# Side-chain replacements in a minibinder against a Fibrobacter repeat protein

The target is a tetratricopeptide repeat-containing protein from Fibrobacter, or possibly one domain of it. Its binding site spans several helices and adjoining loops, mixing hydrophobic side chains with charged ones.

Target sequence: MFFTDRTNTLEALFRVRAAIFGKKLQVFEGRDGVMSLLQESLDVQTNERDYQTALDMIRPLMKVAENHPFVPDDSVEYISISSRMERALYRHYFEPLSSRLVKNVHSCCPMEFIWRQAGLLELNLENFPDAEKAMSIAAMWNPASAKYRLMLARIHSDQGRWDNVMEDAVAAMKVAYRASDLILCFRFLRNYFLYKKMYLEAVYCSFVRSNYTDSGNALDEIVDDILGYAKMVNVENDQSNDESVTESLKRFGITLGFNPEVVAVAKQNCEEAFLAGDADLANYFAEILSSLKTVQEKKKAFNIKQLVEHYRNIKS

The starting design is a 66-residue minibinder with three helices: MRRLRRLARRLRERFRDYGGKPSSYAWLDFRQDVLFEASSSSSSDSSSLSDLLEEAYEEFERSRRR

All structures and binding outcomes described here come from computational prediction, not measurement. Each candidate is made from, and compared with, the best design so far, called the parent. Replaced residues always belong to the binder.

## 1. Tyr25→Phe + Phe36→Glu + Ser41→Pro

All three positions lie in helix 2. Tyr25 rests against target Met35, His106, Pro110 and Phe113; Phe36 lies among target Leu120, Leu150, Met151, Arg154 and Leu184; and Ser41 grazes target Arg187. The resulting complex is predicted to be looser than the parent's.

The binder shifts, moving Phe25 toward target Leu38 and Leu42, while Pro41 makes no lasting contact. Glu36 forms a salt bridge with target Arg154 but keeps only Leu184 of its hydrophobic partners. Putting a charge in this nonpolar patch is a plausible cost, although proline may also disturb the helix.

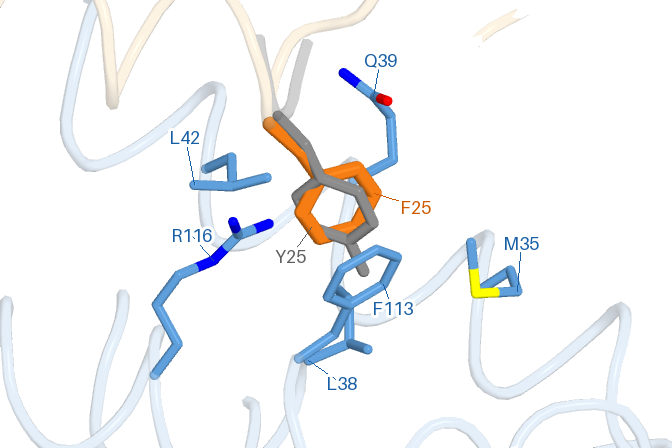
Tyr25→Phe near target Met35, Leu42 and Phe113, with the old binder laid onto the new pose (old side chain gray, new one orange, target residues blue). Each close-up shows one of several predicted models, with close polar atoms joined by dashes; only those that persist from model to model count as bonds in the text.

## 2. Ser24→Leu

Ser24, in helix 2, meets the target through a backbone hydrogen bond to Gln39. For Ser24→Leu, predicted binding is higher, and this candidate becomes the parent.

Leucine keeps that bond and adds contact with target Met35, probably covering nonpolar surface that serine is too small to reach. Helix 1 also gains contacts: binder Asp17 hydrogen-bonds to target Arg84 and Tyr177, and binder Tyr18 meets target Ser83.

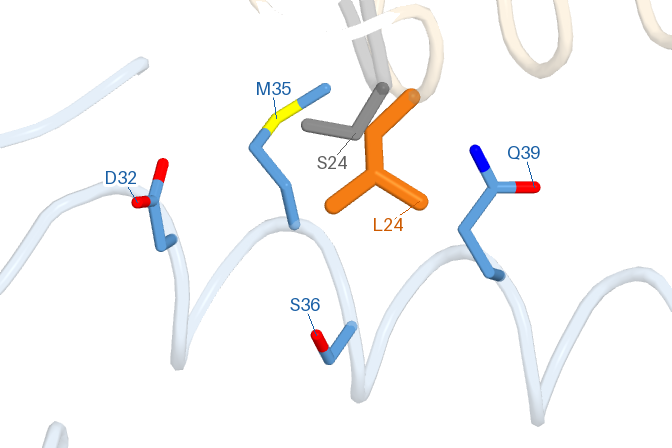
Ser24→Leu beside target Asp32, Met35 and Gln39.

## 3. Leu28→Ile + Arg31→Val + Ser39→Glu

Along helix 2, Leu28 contacts target Met35, Leu38, Gln39, Leu42 and Phe113. Arg31 touches target Leu42 and pairs with Asp43, while Ser39 hydrogen-bonds to target Arg154. With these replacements, the binder likely ranks below the parent.

Ile28 retains only target Met35 and Leu42, and Val31 only Leu42. Glu39 reaches target Asn124 but holds Arg154 solely through a backbone bond. Poorer filling by isoleucine or excess length in glutamate could be responsible; this candidate cannot separate the effects.

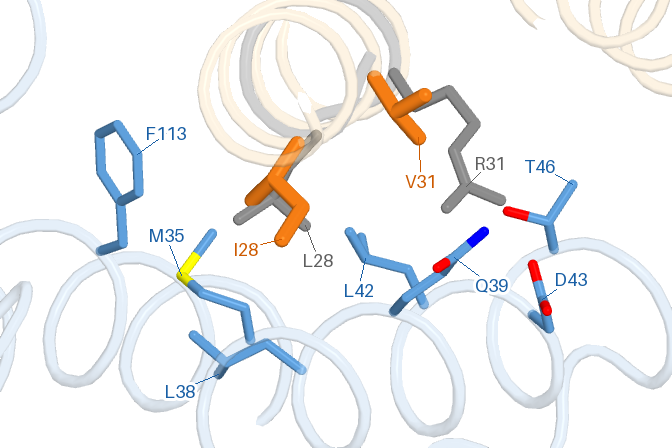
Leu28→Ile and Arg31→Val near target Met35, Leu42, Asp43 and Phe113.

## 4. Phe36→Leu

In the parent, Phe36 occupies a patch formed by target Leu120, Leu123, Leu150, Met151, Arg154 and Leu184. The leucine variant is expected to associate far less readily.

Leu36 touches only target Lys147 and Met151, and the helix 1 contacts gained in candidate 2 disappear. Hydrophobicity alone seems insufficient: the broad aromatic ring apparently spans a surface that neither leucine nor glutamate covers.

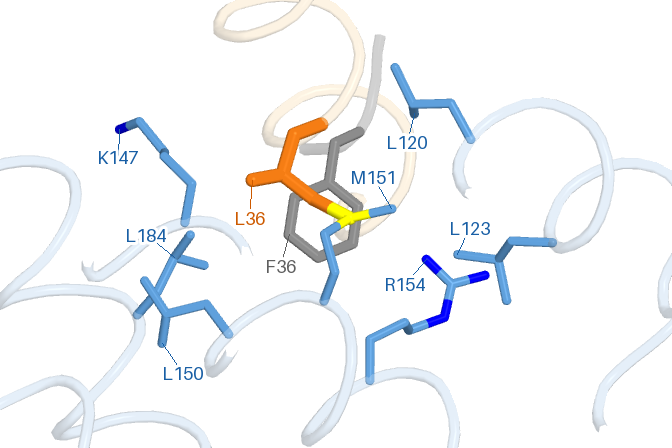
Phe36→Leu among target Leu120, Leu150, Met151 and Leu184.

## 5. Arg2→Lys

Arg2, at the start of helix 1, only brushes target Asp214. The lysine variant is predicted to match the parent in binding, and the parent is retained.

Lys2 has no persistent partner. Exchanging one positive side chain for another at the fringe of the interface probably leaves little to gain or lose.

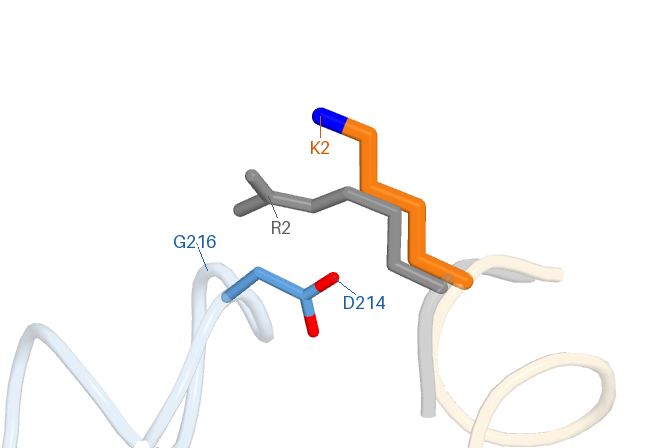
Arg2→Lys near target Asp214 and Gly216.

## 6. Arg14→Asp + Arg16→Lys + Leu28→Ala

In helix 1, Arg14 lies against target Arg178 and near Lys147, both of like charge. Arg16 has a backbone bond to target Arg84, touches Tyr284 and pairs with Glu287. Leu28 sits in the target's hydrophobic patch around Leu38 and Phe113. The complex bearing these replacements is likely much looser than the parent's.

The model cannot place this binder reliably, so its contacts offer no explanation. Shrinking Leu28 could leave a cavity, but the helix 1 replacements may also contribute.

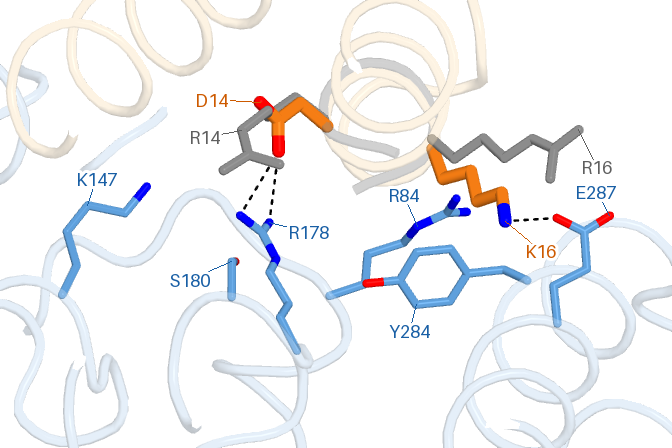
Arg16→Lys and Arg14→Asp with target Arg84, Lys147, Arg178 and Glu287.

## 7. Ser39→Trp

Ser39, late in helix 2, hydrogen-bonds to target Arg154 through both backbone and side chain. For Ser39→Trp, computed binding is much lower.

Tryptophan lies against target Leu123 and Arg154 and keeps the backbone bond, but the side-chain bond goes, as do binder Asp17's bonds to target Arg84 and Tyr177. The bulky ring may alter how the whole binder sits, outweighing the surface it adds.

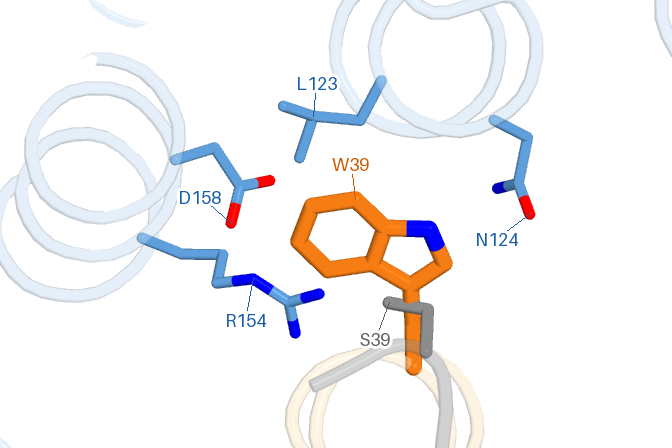
Ser39→Trp near target Leu123, Asn124 and Arg154.

## 8. Glu37→Tyr

Glu37, in helix 2, makes only glancing contact with target Ser180 and Leu184. With tyrosine here, the binder is predicted to rank far below the parent.

Tyr37 hydrogen-bonds to target Asp181 and rests on Leu184, so local contacts do not explain the decline. Farther away, binder Asp17 loses its backbone bond to target Arg84, and binder Tyr18 leaves target Ser83 and Phe113. Removing negative charge near the target's basic residues may also matter.

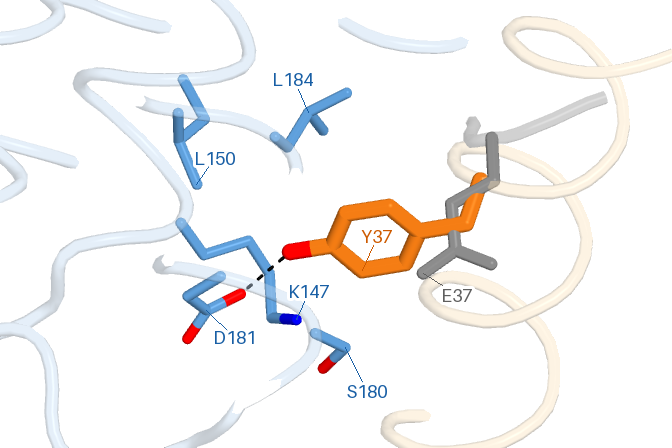
Glu37→Tyr near target Ser180, Asp181 and Leu184.

## 9. Tyr18→Leu + Leu28→Gln + Leu35→Ile

Tyr18, in helix 1, contacts target Ser82, Ser83 and Phe113. In helix 2, Leu28 shares target Phe113 and also meets Leu42, as does binder Leu35. This variant is expected to associate much less readily than the parent.

No dependable binding arrangement emerges. A polar glutamine would suit the hydrophobic surroundings of position 28 poorly, and every candidate that replaces Leu28 fares worse, though none replaces it alone.

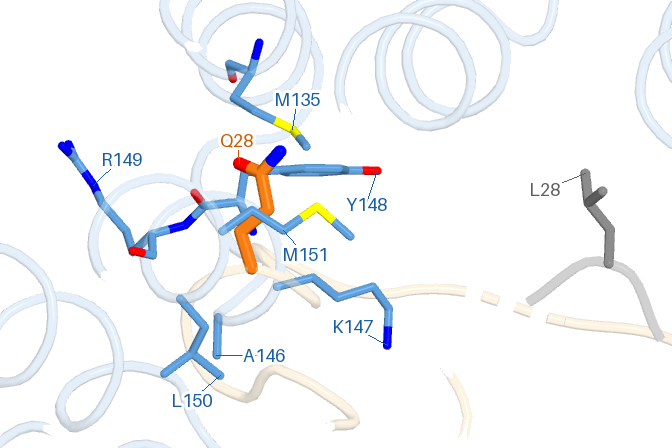
Leu28→Gln, with the variant laid onto the earlier design's pose, near target Lys147, Leu150 and Met151.

## 10. Arg31→Val

Arg31, midway along helix 2, touches target Leu42 and forms a salt bridge with Asp43. The valine variant is predicted to outperform the parent and takes its place.

Val31 keeps the Leu42 contact and gives up the salt bridge, so no new contact explains the gain. A compact nonpolar group may suit this neighbor better than a flexible, charged one. The decline in candidate 3 now points toward Leu28→Ile, Ser39→Glu or the combination.

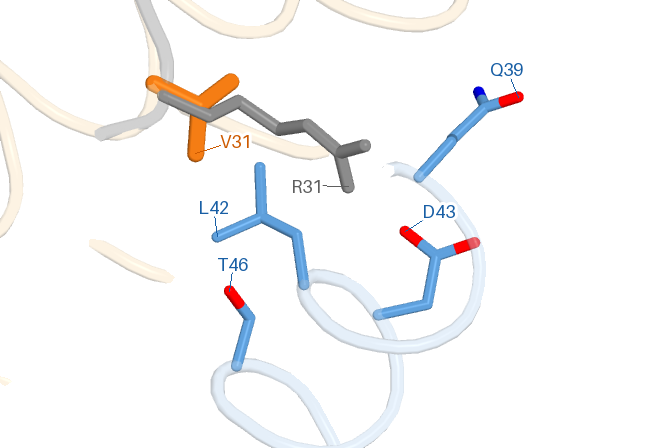
Arg31→Val beside target Leu42 and Asp43.

## 11. Ser39→Asp + Ser40→Val + Tyr57→Arg

Ser39 and Ser40, in helix 2, both hydrogen-bond to target Arg154, while Tyr57, in helix 3, skims target Gln39. The complex with these replacements is likely tighter than the parent's, and all three are carried forward.

Asp39 forms a salt bridge with target Arg154, Val40 settles against target Leu184 and Phe188, and Arg57 pairs with target Asp43, which Arg31→Val had left free. Each complements its surroundings, but none can be credited individually. Aspartate's short reach may suit position 39, since the longer glutamate forms no such bridge.

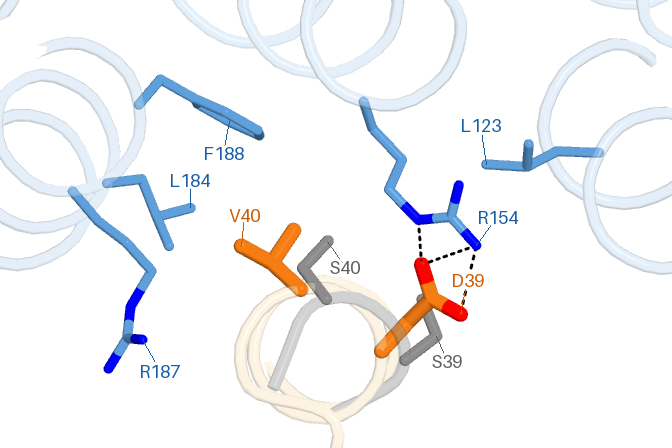
Ser40→Val and Ser39→Asp with target Arg154, Leu184 and Phe188.

## 12. Arg16→Ala

Arg16, in helix 1, retains its backbone bond to target Arg84, its contact with Tyr284 and its salt bridge with Glu287. For Arg16→Ala, predicted binding is steady, and the parent stays.

Alanine preserves the backbone bond and the Tyr284 contact. The lost salt bridge therefore seems to contribute little, as is common for ion pairs that compete with water.

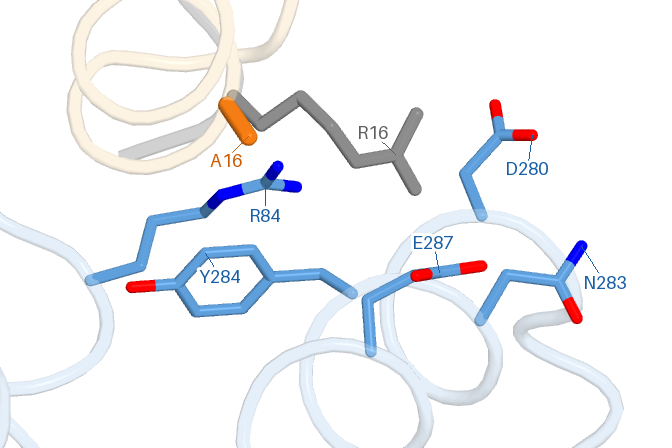
Arg16→Ala near target Arg84, Tyr284 and Glu287.

## 13. Ser43→Asp

Ser43 lies in the loop after helix 2 and has no regular partner on the target. With aspartate, the binder likely ranks alongside the parent, which is kept.

Asp43 of the binder also finds no partner, so its charge presumably faces solvent.

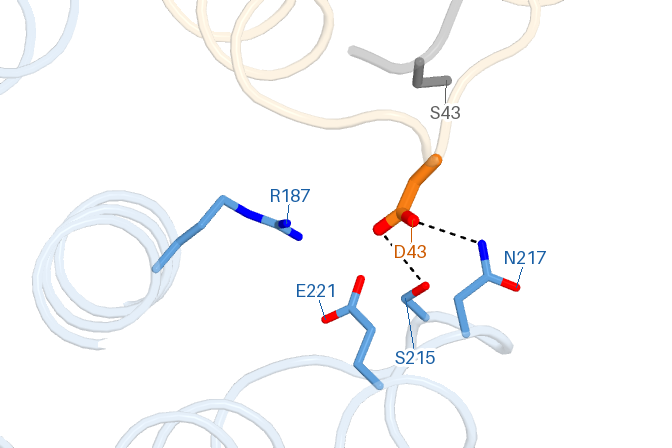
Ser43→Asp near target Arg187, Ser215 and Glu221, with the old binder laid onto the new pose.

## 14. Tyr18→His

Tyr18, in helix 1, lies against target Ser82, Ser83 and Phe113. The histidine variant is expected to associate about as readily as the parent and is not adopted.

His18 loses target Phe113 but stays against both serines and hydrogen-bonds to Ser82. The new polar interaction may offset the smaller ring.

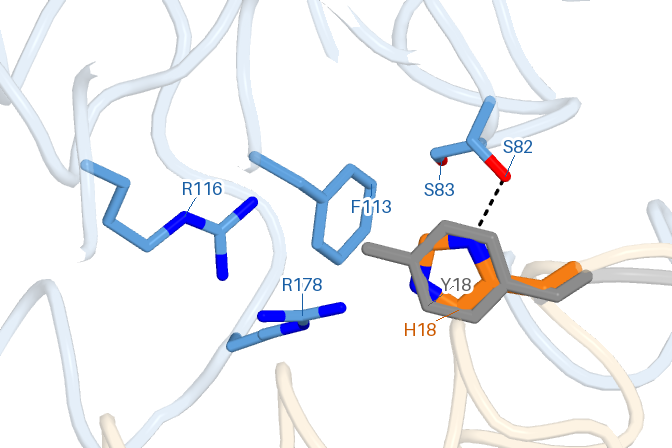
Tyr18→His beside target Ser82, Ser83 and Phe113.

## 15. Arg5→Glu + Ser43→Asp + Ser50→Ala

Arg5 in helix 1, Ser43 in the loop and Ser50 in helix 3 all lack sustained contact with the target. This variant is predicted to match the parent, which remains in place.

The new residues likewise stay clear of the target, which probably explains why even a charge reversal is tolerated.

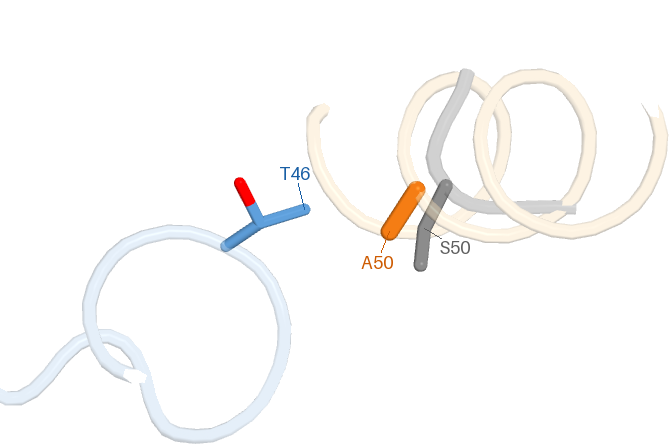
Ser50→Ala near target Thr46.

## 16. Phe15→Ile

Phe15, in helix 1, does not consistently touch the target. The complex bearing isoleucine is likely no different in strength, so the parent is unchanged.

Ile15 also stays off the interface. Binder Arg2 gains a salt bridge with target Asp214 and binder Arg14 a hydrogen bond to target Ser180, apparently to little net effect.

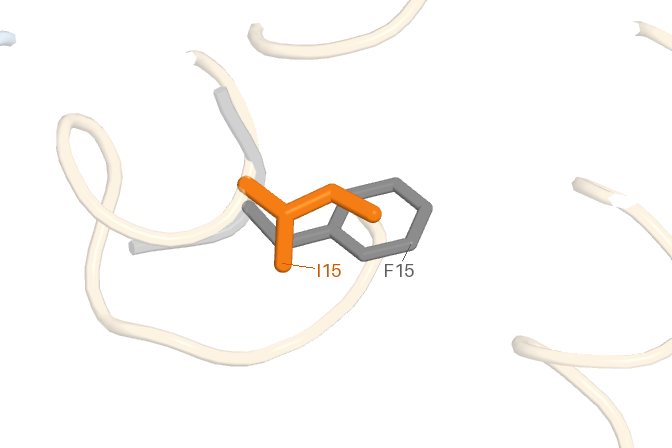
Phe15→Ile, with no target residue close enough to be drawn.

## 17. Phe15→Ile + Pro22→Asp + Tyr25→Ala

Neither Phe15 nor Pro22, in the loop before helix 2, engages the target, whereas Tyr25 contacts target Met35, Ser82, Pro110 and Phe113. For this combination, predicted binding is lower.

Ile15 remains out of contact, Asp22 forms a salt bridge with target Arg31, and Ala25 keeps only target Phe113. Since Phe15→Ile alone is neutral, the cost probably comes from losing the tyrosine ring, the proline's rigidity, or both.

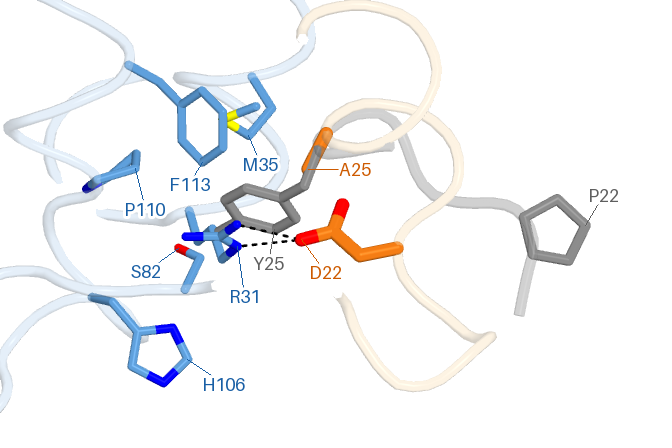
Tyr25→Ala and Pro22→Asp near target Arg31, Met35, Pro110 and Phe113.

## The final design and the target's preferences

The best design is candidate 11, which carries Ser24→Leu + Arg31→Val + Ser39→Asp + Ser40→Val + Tyr57→Arg. It is predicted to bind far better than the starting design, with a confidently modelled interface.

Final sequence: MRRLRRLARRLRERFRDYGGKPSLYAWLDFVQDVLFEADVSSSSDSSSLSDLLEEAREEFERSRRR

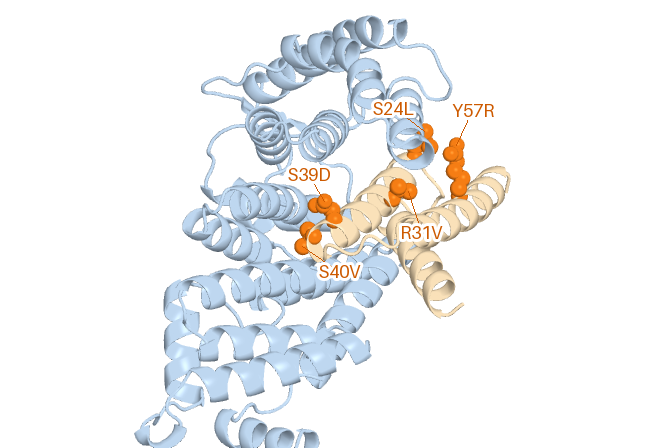
The final complex, with the target pale blue, the binder pale orange and the side chains that differ from the start as orange spheres.

The predictions favor an interface carried by binder helix 2 across two hydrophobic patches. Around target Met35, Leu38, Leu42 and Phe113, they favor leucine at binder position 24 and valine at 31, and, on evidence from combined replacements, keeping Tyr25 and Leu28. Around target Leu150, Met151 and Leu184, they strongly favor phenylalanine at position 36.

Complementary charges border these patches. Binder Asp29 and Asp33, never varied, pair with target Lys147 and Arg178. A short acid at 39 facing target Arg154, valine at 40 against target Phe188 and arginine at 57 facing target Asp43 are favored as a group. Helix 1 adds backbone bonds to target Arg84, while binder positions 2, 5, 15, 16, 18, 43 and 50 each tolerate at least one alternative.

The predictions argue against shrinking or charging position 36, putting small or polar residues at 28, and adding bulky aromatics at 37 or 39, even where those rings make new contacts.